# Side-chain replacements in a minibinder against a Spirurina RBD domain-containing protein

The site on this RBD domain-containing protein from Spirurina poses a mixed chemical problem. Formed largely by loops, it sets nonpolar side chains among hydroxyls, charges and exposed backbone, so a binder must cover the former while satisfying any polar groups it takes out of water.

Target sequence: MRANDLIQLQSRYPSMELDRRLEQCSTFNVEYVDEEGRIIETADKVQPLPRQKLHECLDAKLRQWGLSPEYVAFFVENSRTPLPDNCDAGYLAGHRIVVRA

Starting minibinder, 87 residues: GKLEIKKRKGNVLYTPSGLKYEKDGLEKEVIEPLILAKVDKKGNIKSALLLIHQRVKDKKGNEYEEIIESENVEYVKKIIEFLKSLQ

All structures and outcomes here are computed rather than measured, so even plausible effects on binding remain predictions. Each design is made from, and compared with, the best so far, called the working design. Target residues are labelled as such; all others belong to the binder.

## L36T

With L36T, in strand 4, the modelled interface deteriorates. Leucine lies against target V76, Y91 and H95. In a shifted pose, threonine keeps only target Y91, adding a hydrogen bond to its backbone. That bond apparently does not repay the lost nonpolar coverage.

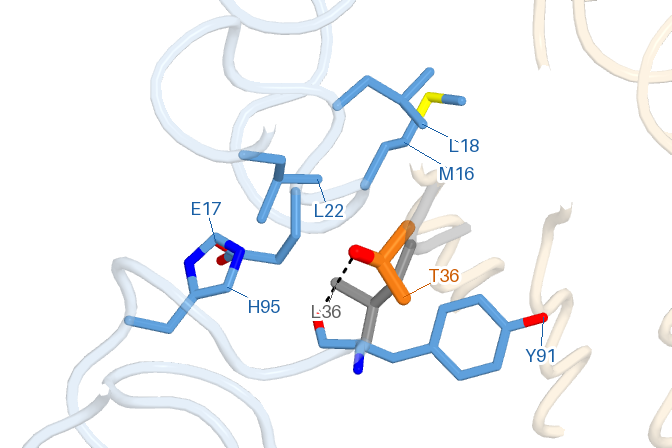
L36T is shown with the old side chain in gray, the new one in orange and target residues, including Y91 and H95, in blue. Only one of the repeated predictions is pictured each time, with dashes for its possible hydrogen bonds; the text follows the consensus of the predictions, so the two can differ.

## E32D, L34V and E71K

The design combining E32D and L34V in strand 4 with E71K in a loop scores below the working design. Aspartate preserves glutamate's hydrogen bonds to target S79 and T81, position 34 stays marginal, and K71 loses a glancing contact with target Y91. As the pose shifts, S47 and E69 stop packing against target Y91 and P84, respectively. These losses may explain the result, but cannot be assigned to one replacement.

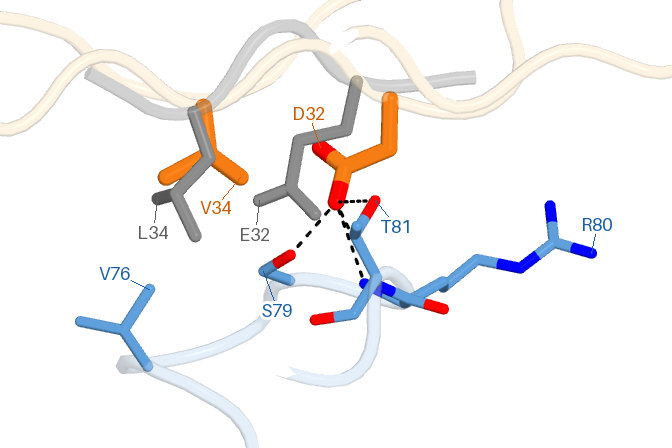
E32D and L34V are shown with target V76, S79, R80 and T81.

## I31T

I31T, in strand 4, is predicted to bind far more weakly. Isoleucine rests against target R80, whose side chain offers a nonpolar stretch below its charged tip. The smaller, polar threonine may cover it poorly, although the variant yields no reliable complex in which to check this.

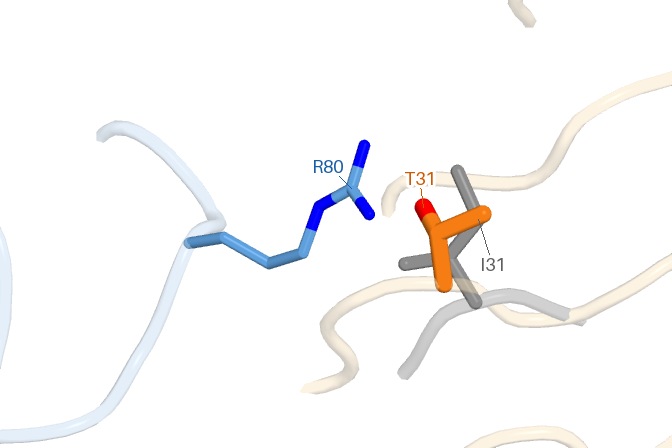
I31T is overlaid on the earlier pose beside target R80.

## K9D

The loop replacement K9D scores above the working design and is carried forward. Lysine only grazes target S15, and aspartate has no persistent partner. The charge reversal accompanies a shift in pose, but direct contacts do not explain the gain.

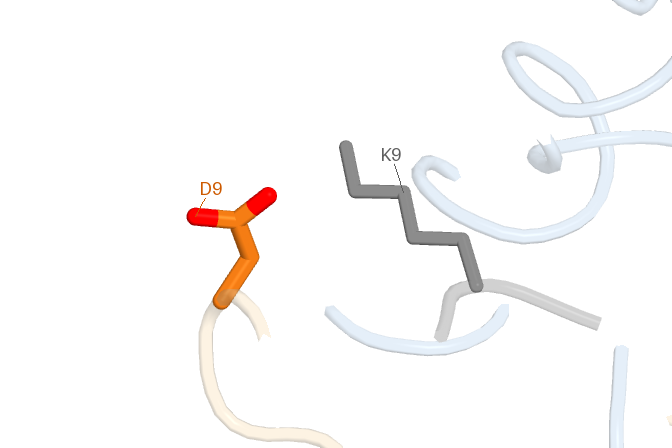
K9D is shown with no target residue near enough to draw.

## L13E, E32M and L34T

With L13E in strand 2 and E32M and L34T in strand 4, the modelled interface deteriorates sharply, leaving no dependable pose. Beforehand, L13 and L34 make little or no contact, whereas E32 hydrogen-bonds to target S79, T81 and the backbone of target R80. Methionine cannot reproduce this carboxylate network, a likely cause that the accompanying replacements leave unproven.

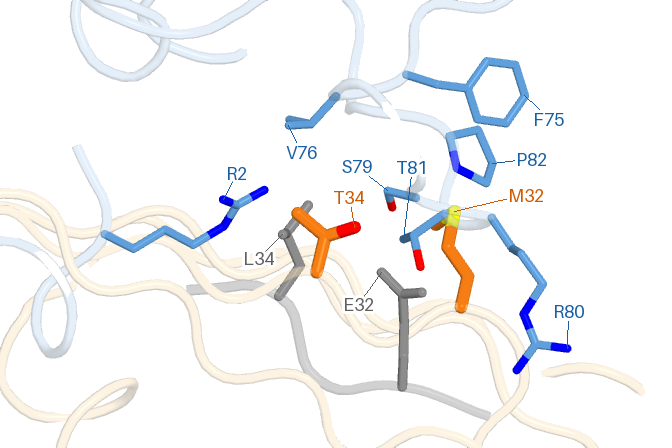
E32M and L34T are overlaid on the earlier pose near target V76, S79, R80 and T81.

## E32A, L34F and E71L

The combination of E32A, L34F and E71L is far inferior by the score and cannot be placed reliably on the target. Alanine removes the carboxylate that engages target S79 and T81, while the other replacements alter peripheral contacts. Loss of E32 is again a plausible cause, though the bulk of F34 could also interfere.

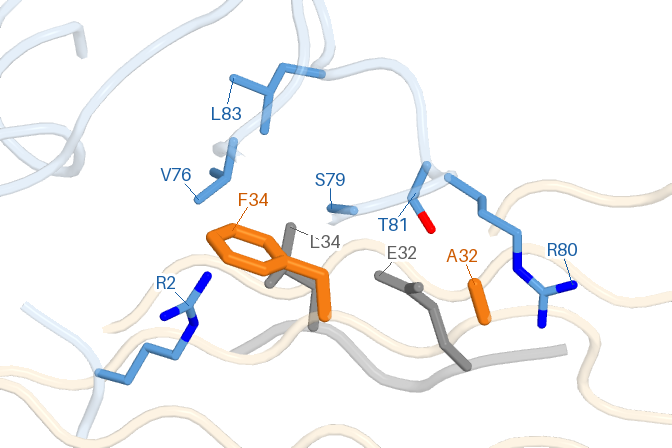
E32A and L34F are overlaid on the earlier pose near target V76, S79, T81 and L83.

## L34R, L51K and E71R

Much weaker binding is predicted for L34R, L51K and E71R together. L51, in strand 5, normally nestles against target T81, L83 and P84. Lysine would bring a charge into this largely nonpolar patch, and R34 would add another near target R80. Without a trustworthy pose, both explanations remain inferences.

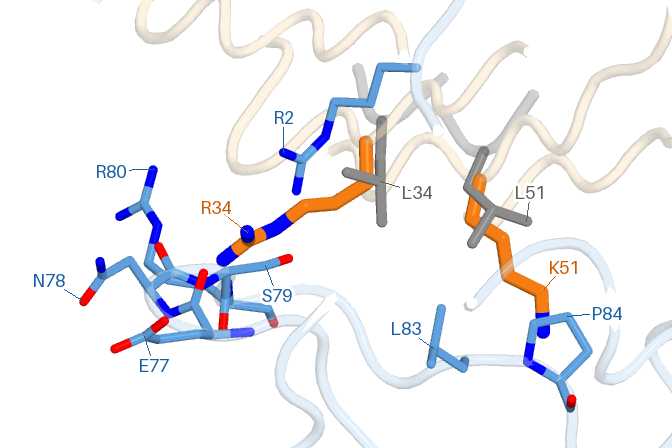
L34R and L51K are overlaid on the earlier pose near target S79, R80, L83 and P84.

## H53R

H53R, in strand 5, scores below the working design. Histidine both contacts and hydrogen-bonds to target T81. Arginine retains these interactions and also reaches target R80, bonding to its backbone, while V12 meets target H95 in the shifted pose. The cost of holding a flexible cation beside another arginine may outweigh the added contacts.

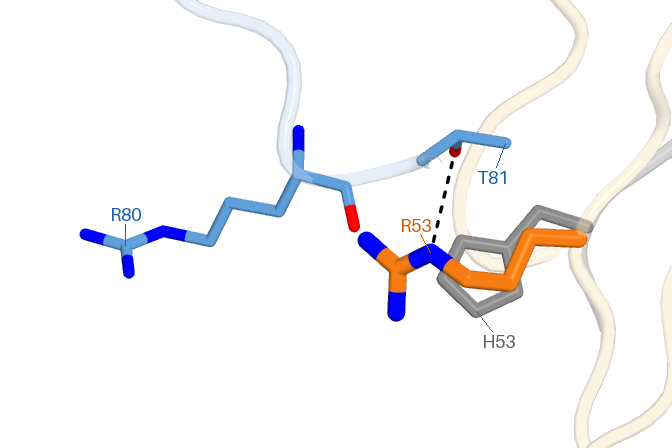
H53R is shown with target R80 and T81.

## I35V, A37I and K38R

The modelled interface deteriorates when strand 4 receives I35V, A37I and K38R. Positions 35 and 37 have little contact before or after. R38 lies against target G90 and Y91 as lysine does, but lacks its salt bridge to target D88. That loss may contribute, despite a new hydrogen bond from E71 to target Y91; effects of the other replacements on the strand cannot be excluded.

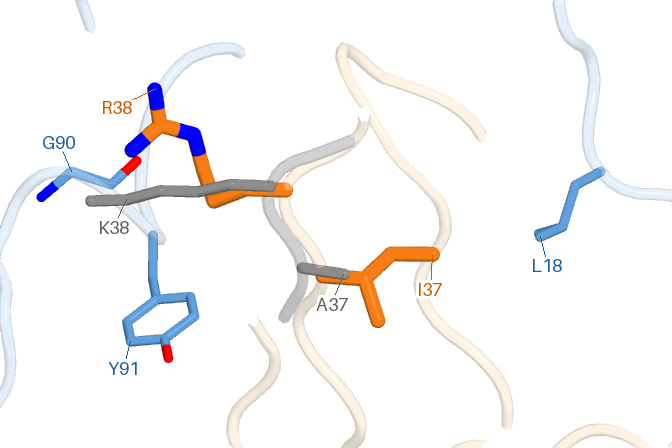
K38R and A37I are shown with target L18, G90 and Y91.

## R8S

R8S, in strand 1, scores about level with the working design and is not retained. Serine removes a positive charge close to target R2 but only brushes target G94 and H95. Relieving that repulsion seems to offer little by itself.

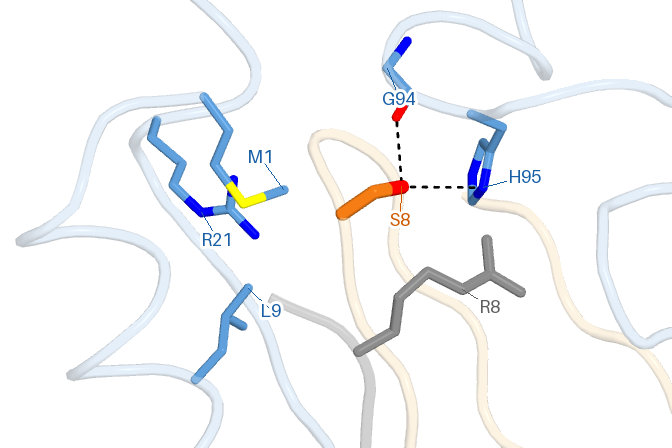
R8S is shown with target residues including G94 and H95.

## R8K, P16F and P33I

The design carrying R8K, P16F and P33I is predicted to bind more tightly and becomes the working design. It adopts a different pose, with K8 against target G94, whereas R8 sits near the like charge of target R2. Positions 16 and 33, in strands 2 and 4, have no lasting target contact before or after. Replacing prolines restores backbone amide hydrogens and may regularize these strands, but this design does not separate the contributions.

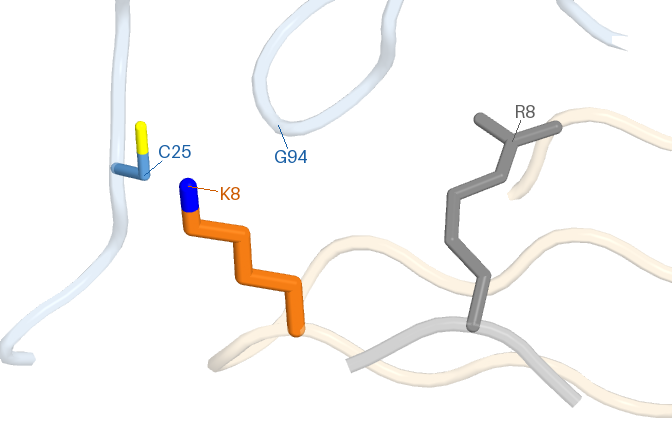
R8K is shown with target C25 and G94.

## E69M

E69M, in strand 6, is inferior by the score. Both side chains lie against target P84, and the shifted pose even brings L13 onto target V76 and E77. The contacts do not account for the decline; glutamate may simply suit a partly solvated position better.

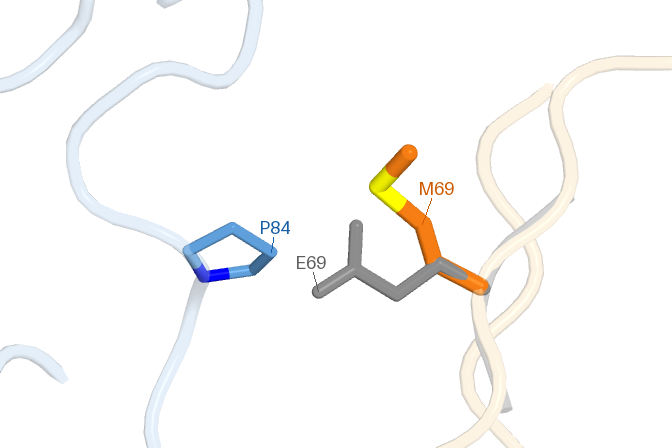
E69M is shown beside target P84.

## A48F

Predicted binding weakens with A48F, in strand 5. The hydrogen bond to target Y91 comes from the backbone at this position and survives. The ring gains no packing of its own, and as the pose shifts, E71 loses its packing against target Y91 while L34 meets target S79 and T81. Accommodating the extra bulk may disturb the fit around the tyrosine.

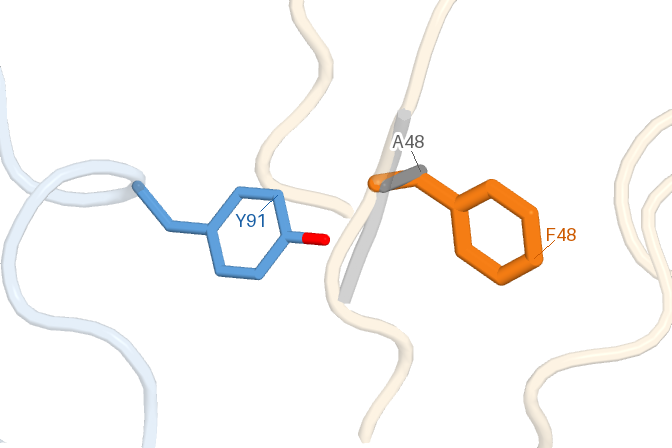
A48F is shown beside target Y91.

## K8R

The reversion K8R leaves the score essentially unchanged, and lysine stays. Arginine exchanges packing against target G94 for a hydrogen bond to its backbone and a salt bridge to target E77, while L13 and L34 gain contacts. Exposed polar interactions may return little more than the cost of shedding water. The result also suggests that R8K alone does not explain the earlier gain.

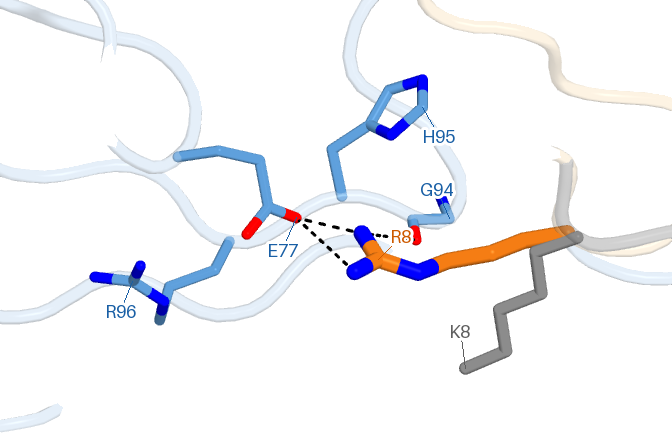
K8R is shown with target E77, G94, H95 and R96.

## A48D

A48D scores on a par with the working design and is not adopted. The backbone hydrogen bond to target Y91 persists, with added contacts from L13 to target V76 and E77 and from L34 to target V76. Taken with A48F, this suggests that the position tolerates a compact charged group more readily than a large ring.

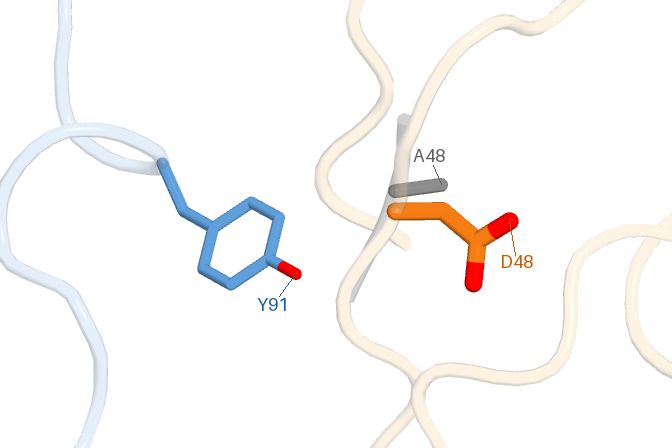
A48D is shown beside target Y91.

## K8R, D9K and F16P

When K8R, D9K and F16P restore starting residues together, the modelled interface deteriorates. R8 bonds to the backbone of target E77, but position 9 leaves target Q24, and N11 loses its bond to the backbone of target C25 and its packing against target A93. Renewed contacts from K38 to target D88 and Y91 apparently do not compensate. Since K8R alone is neutral, D9K, F16P or both probably unsettle the loop, although position 16 itself stays off the target.

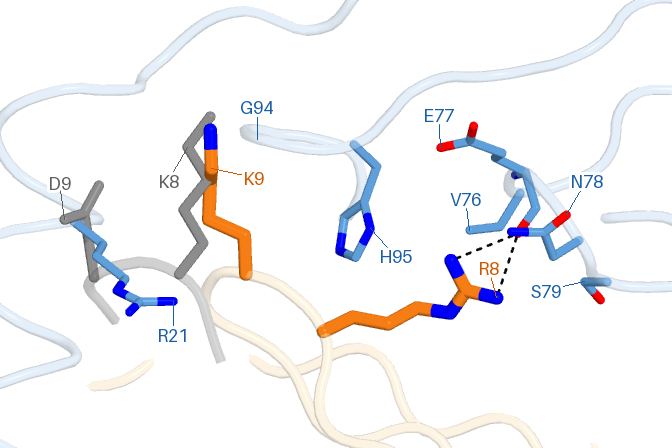
K8R and D9K are shown with target residues including E77, G94 and H95.

## L36P

L36P is predicted to bind more weakly. Leucine covers target V76 and H95, whereas proline meets target Y91 instead. L34 moves onto target V76, and K8 loses target G94. As with threonine, shorter reach is a likely cause, and proline may also distort strand 4.

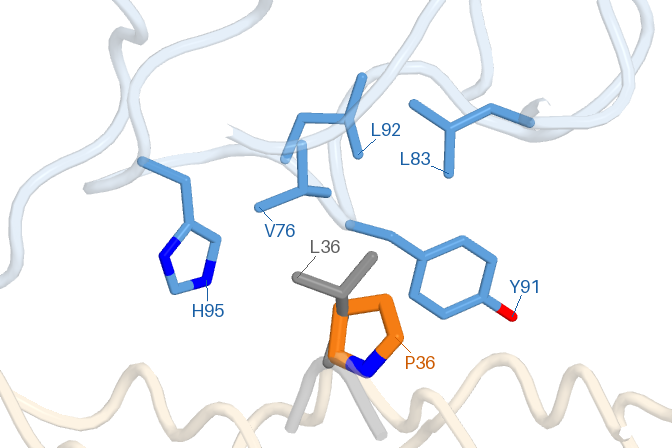
L36P is shown with target V76, L83, Y91, L92 and H95.

## The final design: R8K, K9D, P16F and P33I

The best design overall carries R8K, K9D, P16F and P33I. It scores far above the starting design, and its interface is predicted with confidence.

Final sequence: GKLEIKKKDGNVLYTFSGLKYEKDGLEKEVIEILILAKVDKKGNIKSALLLIHQRVKDKKGNEYEEIIESENVEYVKKIIEFLKSLQ

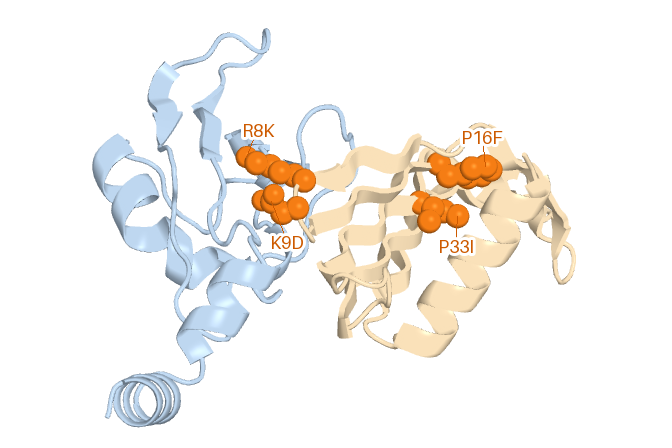
The final complex is shown with the target in pale blue, the binder in pale orange and the side chains that differ from the start as orange spheres.

The predictions favor a nonpolar centre, with L36 reaching target V76 and H95, and L51 covering target T81, L83 and P84. L49 against target C87 and Y91, and I67 against target P82, extend this surface, though neither is varied. Alongside it, the models favor a carboxylate at position 32 for target S79 and T81, histidine at 53 for target T81, isoleucine over threonine at 31, and glutamate over methionine at 69.

At the edges, aspartate is preferred to lysine at position 9, in a segment that meets target Q24, C25 and A93, and removing prolines from strands 2 and 4 probably helps. Position 8 is permissive, and position 48, which engages target Y91 through its backbone, accepts alanine or aspartate. The predictions argue against shortening L36, placing a large ring at 48 or arginine at 53 and, less certainly, removing the acid at 32 or charging position 51.